The target is an ArsR/SmtB family transcription factor from Micrococcales, or possibly one domain of it, and the starting design is a 63-residue minibinder that lays two helices against it. Every structure and outcome described here is computed, not measured.

Target sequence: MTEKTVQAAPTINEDTNAPALDALTAIHESIPSASTVSHMADVFSLLGDPGRIRILTALLNGPLKVRDIAAVTHQSQSSASHSLRLLRAHHVVSATKKGRESFYELEDQHVRSLLELTLAHVNHEGHTH

Starting design: SHELVAELITGLAFTVADYLATFYQLYKAGASKEERDEGTRGYSERATAYEEAIREEMARLNS

Folding the sequences together gives this model.
């Protein structure tokens, strides 16, 4: 049999406790440490904000300065700057100075791919042009 | 299937979160870019594998 199906959690055997306990122990041991879980939650919170998603989506088109990001996302410049500072601190975006302006762009290839693939999936189901 | 794409995207999202969290913690600890890249290599390889699998499945759905 080929590996064609992604499996969900193991089936728990209700006939005995030993197999059920082994399966639950394995599930428990697969859970990252409390510290790791907390850091993952922080990253999802960073990326799970609609305003920040709008910023990241705009940056898929290339580098933009703060004023333009604010304009296309319908945010104040202070709000956009705050979001960009948080994203930069987590290495999701980078800033490059050109003259007096700072241009922001996506720094991380995997965040870019996640955004692109998620948008392509949603647009495919939504019958986009 | 569309369900498979959604499952793979979910796996990618968790992998990317793990990757960014690890990369950031190494950065805060003073690790060089080289050390951060090495310390996150496994996560980056898994993310790439998810990306490839998603693209392949999407291509099948669109063909």
């Amino acid at each position: 049999m080929t590996e064609k199906t992604v499996q969900a959690a193991p089936t728990i055997n209700e006939d005995t406790n030993a197999p059920a306990l082994d399966a639950l122990t394995a599930i428990h041991e697969s859970i990252p440490s409390a510290s790791t879980v907390s850091h993952m939650a922080d990253v999802f919170s960073l990326l799970g904000d609609p305003g920040r998603i709008r910023i990241l989506t705009a940056l898929l088109n290339g580098p933009l300065k703060v004023r333009d990001i604010a304009a296309v996302t319908h945010q104040s410049q202070s709000s956009a700057s705050h979001s960009l500072r948080l994203l930069r601190a987590h290495h999701v975006v980078s800033a490059t100075k050109k003259g007096r302006e700072s241009f922001y762009e996506l720094e991380d290839q995997h965040v870019r791919s996640l955004l692109e693939l998620t948008l392509a999936h949603v647009n495919h189901e939504g019958h986009t042009h | 299937s569309h369900e498979l794409v959604a499952e793979l995207i979910t796996g990618l999202a968790f992998t990317v979160a793990d990757y960014l969290a690890t990369f950031y913690q190494l950065y805060k600890a003073g690790a060089s870019k080289e050390e951060r890249d090495e310390g996150t290599r496994g996560y980056s390889e898994r993310a790439t594998a998810y990306e490839e699998a998603i693209r392949e499945e999407m291509a099948r759905l669109n063909s």

The binder's first helix runs from target His124 and His121, past the nonpolar side chains of Leu114, Val111, Phe44, Val43 and Met40, to His90 and His91. Its second helix follows the target from His110 through Leu117 to His124. Each step is made on the best design so far and compared with it.

The first step is p.Tyr24Asn, in the binder's first helix, where the tyrosine rests against target Ala89 and His90. Our model suggests that this replacement enhances recognition of the target, and it is carried forward. Asparagine keeps only the His90 contact, while binder Phe14 gains target Met40 and binder Val16 gains target Leu114. A smaller side chain may let the helix settle closer.

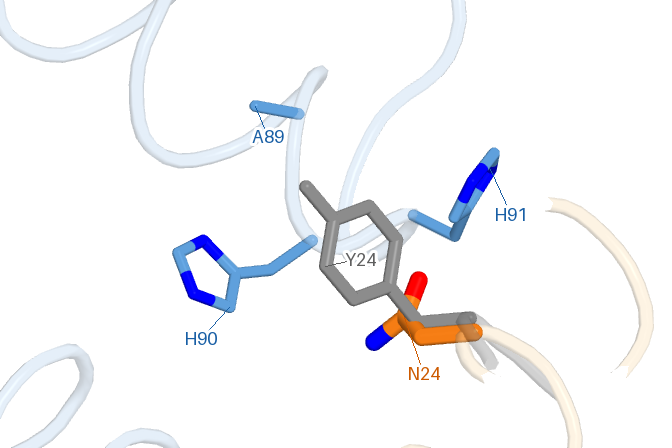
Binder p.Tyr24Asn beside target Ala89, His90 and His91, with the old side chain gray, the new one orange and target residues blue. Throughout, dashed lines are the polar contacts of just the one model drawn; some don't hold up in repeat predictions, and the text doesn't count them.

Next, p.Asn62His changes a residue at the end of the second helix that hydrogen-bonds to target His124. The variant is predicted to bind about as tightly as the best design so far, which stays in place. Histidine leans on His124 without the bond, suggesting that either kind of contact serves here.

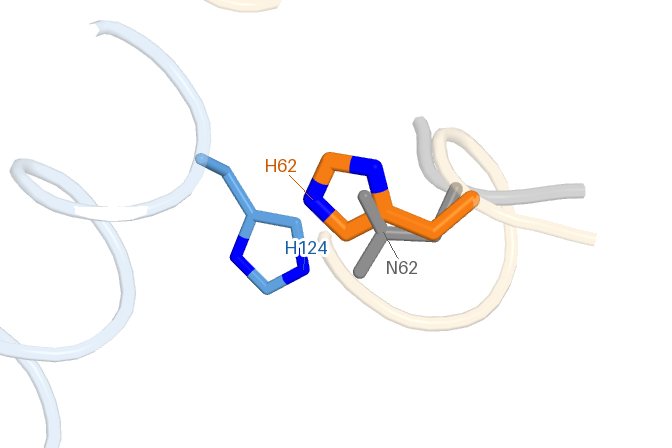
Binder p.Asn62His with target His124.

At the start of the first helix, p.His2Phe replaces a histidine lying against target His124. The prediction here is looser binding, so histidine stays. The phenyl ring meets target His121 and Glu125 instead, and may be a poor match for these polar neighbors.

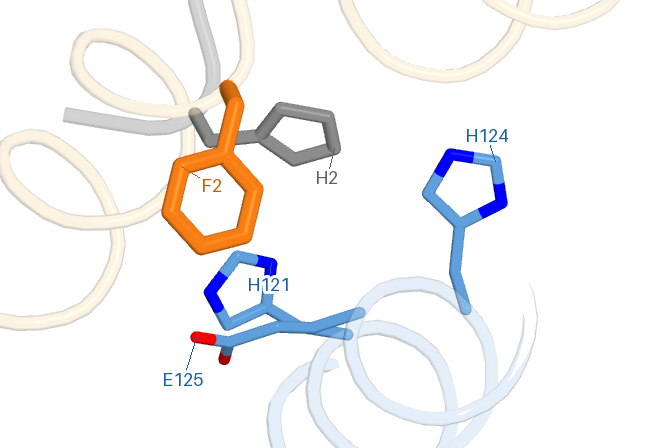
Binder p.His2Phe with target His121, His124 and Glu125.

The replacement p.Phe23Arg, in the first helix, removes a ring that touches target His91. When it is modeled, the complex is stabilized, and the change is kept. Arginine still touches His91, hydrogen-bonds to the backbone of target His90 and His91, and forms a salt bridge with target Asp108. Its positive charge probably suits this acidic loop.

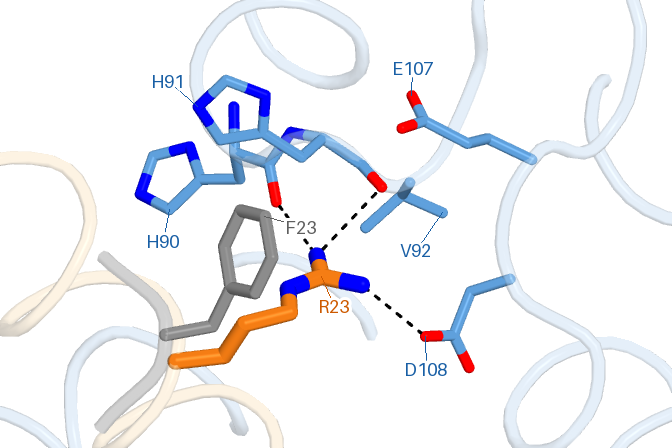
Binder p.Phe23Arg with target His90, His91 and Asp108.

Nearby, binder Ala21 sits against target His39 and Met40. Introduce p.Ala21Val and what you get is no real shift in predicted binding, so it is not adopted here. Valine touches the same pair, but binder Asp18 and Gln25 lose contact with Met40 and His39, respectively, perhaps offsetting any benefit of the extra bulk.

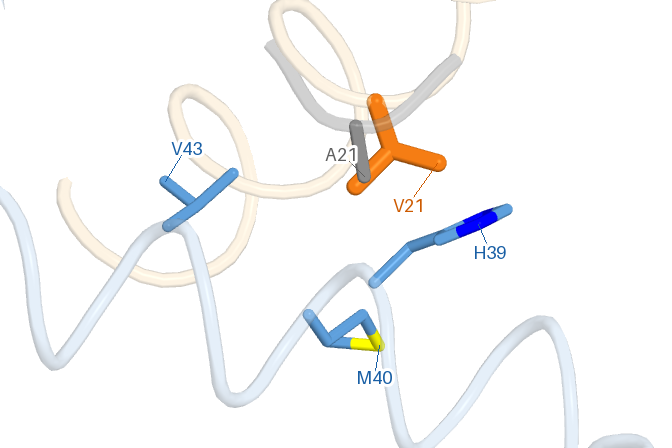
Binder p.Ala21Val with target His39, Met40 and Val43.

Binder Leu20 nestles against target Val43 and Val111. If p.Leu20Lys is engineered in, the target is expected to find the binder a far looser partner, and leucine stays. Lysine hydrogen-bonds to the backbone of target His91 but leaves Val43, and binder Ala17 loses target Phe44. Placing a charge on this nonpolar patch probably costs more than the bond repays.

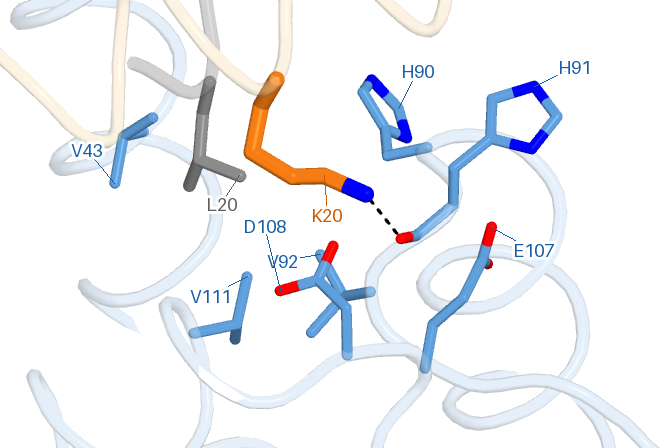
Binder p.Leu20Lys with target Val43, His91 and Val111.

With p.Arg23Lys, the step alters the arginine that engages target His90, His91 and Asp108. Our model suggests that recognition is essentially unaffected, and arginine is retained. Lysine keeps only the Asp108 salt bridge, while binder Asn24 picks up a bond to the His90 backbone. The charge may therefore matter more than arginine's particular hydrogen bonds.

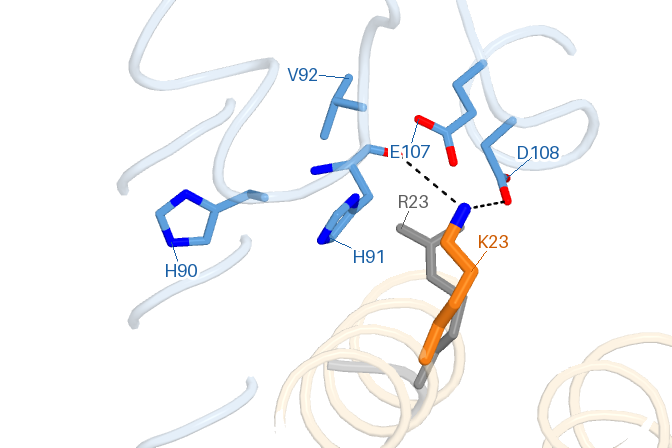
Binder p.Arg23Lys with target His90, His91 and Asp108.

In the second helix, p.Glu51Ile replaces a glutamate that hydrogen-bonds to target His110 and lies along Ser113 and Leu117. This variant is predicted to bind far less tightly than the best design so far and is dropped. Isoleucine still touches Ser113 and Leu117 but cannot bond to His110, a likely cause of the decline.

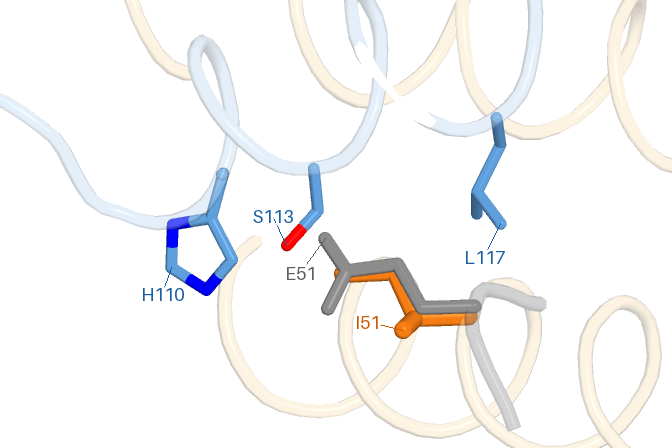
Binder p.Glu51Ile with target His110, Ser113 and Leu117.

The same glutamate, with its bond to target His110, next undergoes p.Glu51Ser. The computed result is much looser binding, so glutamate remains. Serine makes no bond to His110 and only grazes target Ser113 and Leu117. Polarity without reach seems insufficient.

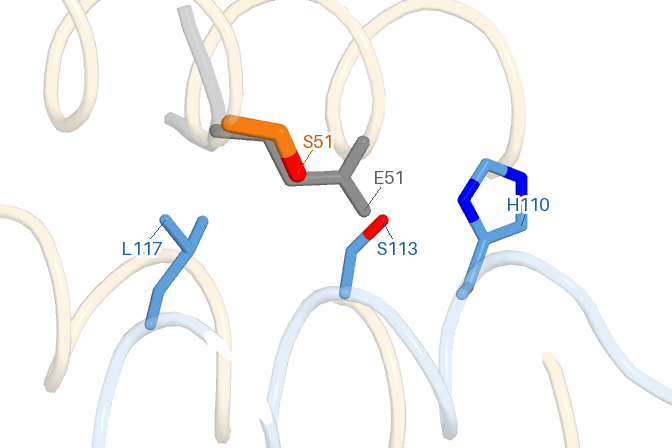
Binder p.Glu51Ser with target His110, Ser113 and Leu117.

One turn along, binder Ile54 rests on target Leu117. When p.Ile54Trp is modeled, the complex is strongly destabilized, and the replacement is discarded. Tryptophan reaches target Leu117 and Ala120, but binder Glu51 and Arg55 lose Leu117 and binder Met58 loses Ala120. The large ring appears to crowd out its neighbors.

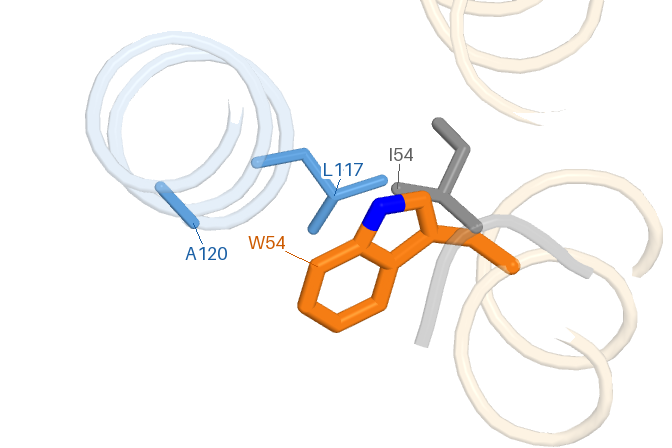
Binder p.Ile54Trp with target Leu117 and Ala120.

Back in the first helix, binder Tyr27 leans on target His91. Introduce p.Tyr27His and predicted binding declines, so tyrosine stays. Histidine also touches His91, and distant binder His2 even gains a bond to target Glu125. These contacts do not explain the loss.

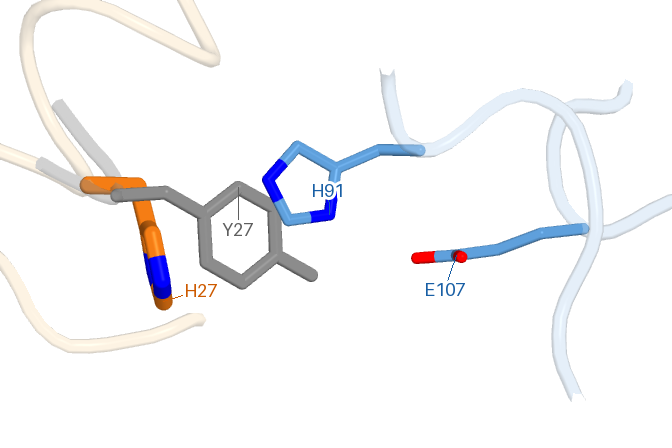
Binder p.Tyr27His with target His91 and Glu107.

The next step combines p.Phe14Ile, p.Tyr19Lys, p.Asn24Leu and p.Asn62His. Beforehand, Phe14 touches target Phe44, Tyr19 bonds to target Asp108 and lies against His110, Asn24 touches target His90, and Asn62 bonds to target His124. With all four engineered in, the binder is predicted to be a far looser partner, and none is kept. Ile14 scarcely reaches the target, Lys19 forms a salt bridge with Asp108 but leaves His110, Leu24 shifts to target His91, and His62 bonds to His124. Binder Ser44 also loses its bond to His110. Losing two aromatic rings may hurt, but the blame cannot be apportioned.

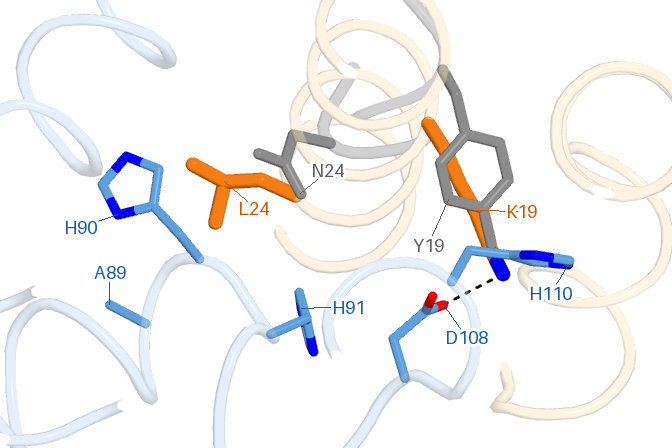
Binder p.Tyr19Lys and p.Asn24Leu with target His90, His91, Asp108 and His110.

Another step joins p.Leu12Ala, p.Ala47Thr, p.Ile54Leu and p.Met58Ile. The old residues touch target Leu114, His110, Leu117, and Ala120 with His121, respectively. Our model suggests that the set greatly hinders recognition, and it is rejected. Thr47 and Leu54 keep their partners, Ile58 trades Ala120 for Leu117, Ala12 hardly meets Leu114, and binder Ala13 loses Leu114 too. Uncovering that leucine may contribute, though this step isolates no single cause.

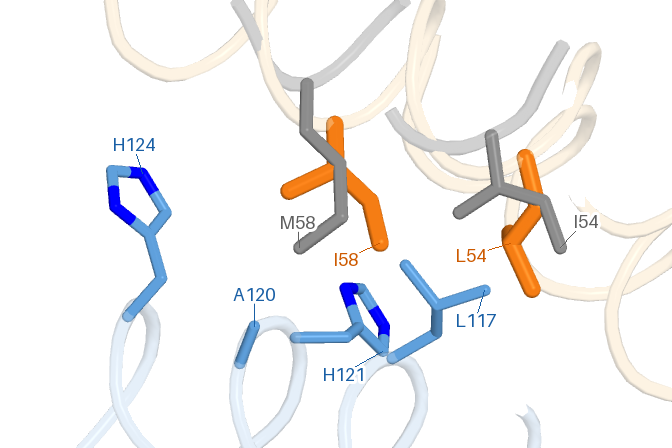
Binder p.Met58Ile and p.Ile54Leu with target Leu117, Ala120 and His121.

In the first helix, p.Asp18Met replaces an aspartate lying against target Met40. The variant is predicted to bind more tightly than the best design so far and takes its place. Methionine keeps the Met40 contact and extends to target Thr36. A flexible, nonpolar side chain probably suits this surface better than a carboxylate.

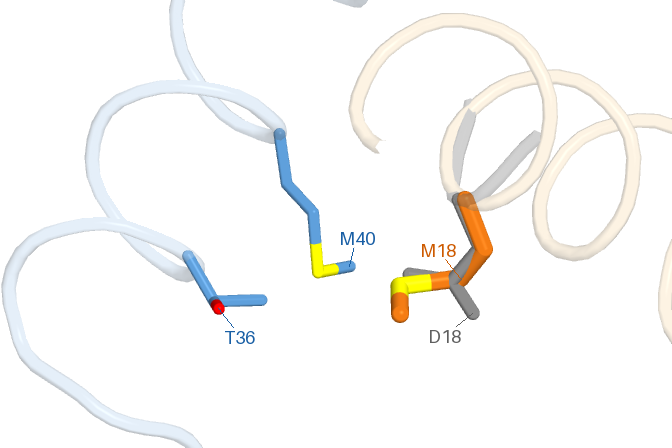
Binder p.Asp18Met with target Thr36 and Met40.

The replacement p.Glu51Arg returns to the glutamate bonded to target His110. The forecast is far looser binding, and glutamate is retained. Arginine spans target Ser113 and Leu117 but makes no bond to His110. Nonpolar, small polar and basic substitutes all lose that bond, which points to a need for glutamate's carboxylate.

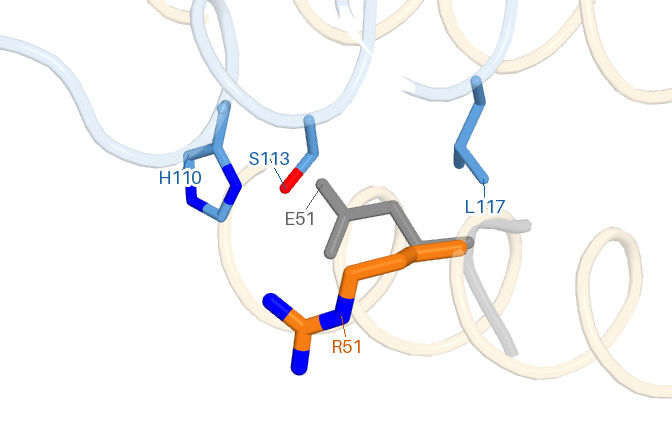
Binder p.Glu51Arg with target His110, Ser113 and Leu117.

Now p.Leu12Ala is tried alone, shortening the first-helix leucine that touches target Leu114. When it is modeled, the complex is destabilized, so leucine stays. Alanine only brushes Leu114, presumably burying less nonpolar surface. The decline is smaller than with the earlier set containing it, hinting that the other replacements there also cost something.

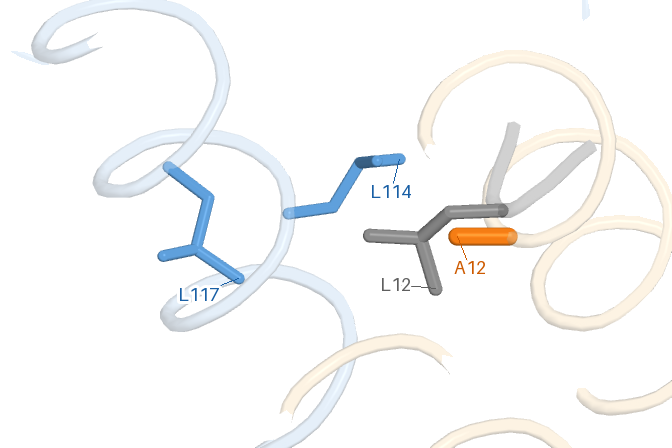
Binder p.Leu12Ala with target Leu114 and Leu117.

A turn earlier, binder Ile9 sits against target His121. Introduce p.Ile9Phe and the model gives a decline in binding, so it is set aside. Phenylalanine adds target Leu117 and Thr118, yet binder Ala13 loses target Leu114 and binder Arg23 loses its bond to the target His91 backbone. The ring may nudge the helix out of position.

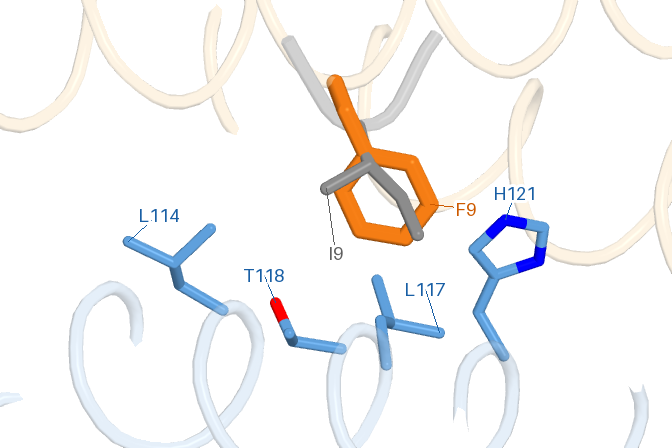
Binder p.Ile9Phe with target Leu117, Thr118 and His121.

The following step brings together p.Val5Thr, p.Ala6Ser, p.Ala21Val and p.Met58Leu. Val5 touches target His121, Ala6 only skims it, Ala21 meets target His39, and Met58 lies on target Ala120 and His121. If these are engineered in, the target is expected to find the binder a tighter partner, and all four are carried forward. Thr5 and Leu58 touch His121, Ser6 hydrogen-bonds to it, Val21 adds target Met40, and binder Leu61 gains target His124. The new bond may help, but no one replacement can be credited, and p.Ala21Val alone made little difference earlier.

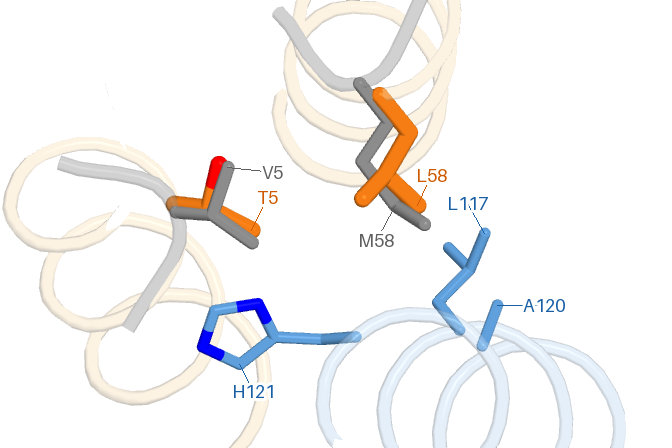
Binder p.Met58Leu and p.Val5Thr with target Leu117, Ala120 and His121.

With p.Leu20Arg, the step revisits the leucine against target Val43 and Val111. Our model suggests that it hinders recognition, and leucine stays. Arginine keeps both valines, bonds to the target His90 backbone and forms a salt bridge with target Asp108. However, binder Tyr19 loses its bond to Asp108 and binder Arg23 loses both backbone bonds. As with lysine, the new polar contacts seem to come at the expense of existing interactions.

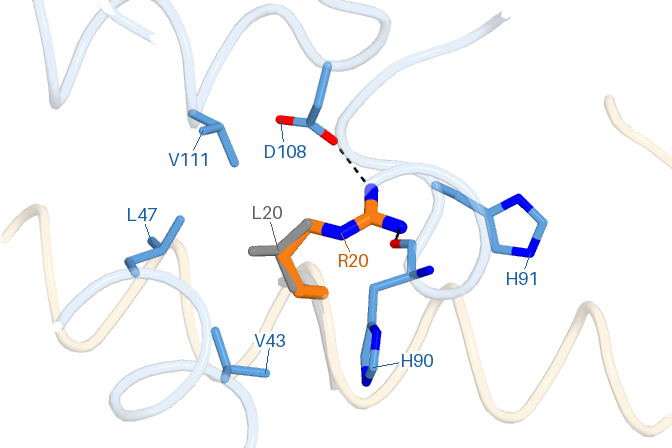
Binder p.Leu20Arg with target Val43, His90, Asp108 and Val111.

The best design overall carries p.Val5Thr, p.Ala6Ser, p.Asp18Met, p.Ala21Val, p.Phe23Arg, p.Tyr24Asn and p.Met58Leu. It is predicted to bind far better than the starting design, and its interface is modeled with confidence.

Final design: SHELTSELITGLAFTVAMYLVTRNQLYKAGASKEERDEGTRGYSERATAYEEAIREELARLNS

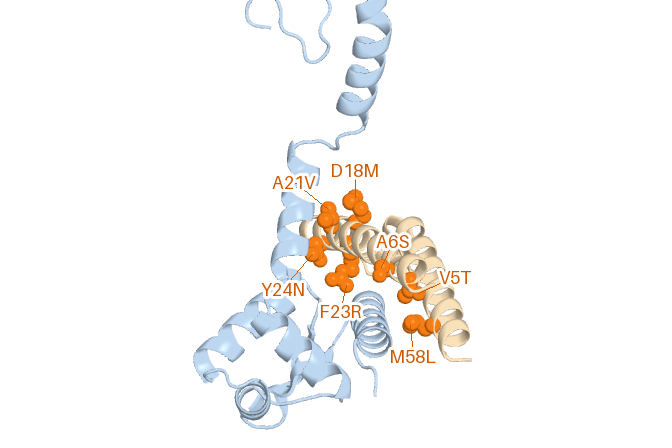
The final complex, with the target pale blue, the binder pale orange and side chains that differ from the start as orange spheres.

For this target, the predictions favor a nonpolar center on the binder's first helix: leucine at 12 against target Leu114, methionine at 18 against Met40, and leucine at 20 against Val43 and Val111. Binder Phe14 and Tyr19 also sit in the interface, though neither is tested alone. Around that center, they favor glutamate at 51 for target His110, arginine or lysine at 23 for Asp108, asparagine over tyrosine at 24, and tyrosine over histidine at 27. Near target His121, threonine at 5, serine at 6 and leucine at 58 are supported only as a group, together with valine at 21.

The predictions disfavor a positive charge at binder position 20, trimming Leu12 to alanine, giving up the Glu51 carboxylate, and putting phenylalanine at 2 or 9 or tryptophan at 54. Throughout, they tend to favor side chains that fit their patch of the target while leaving their neighbors' contacts intact.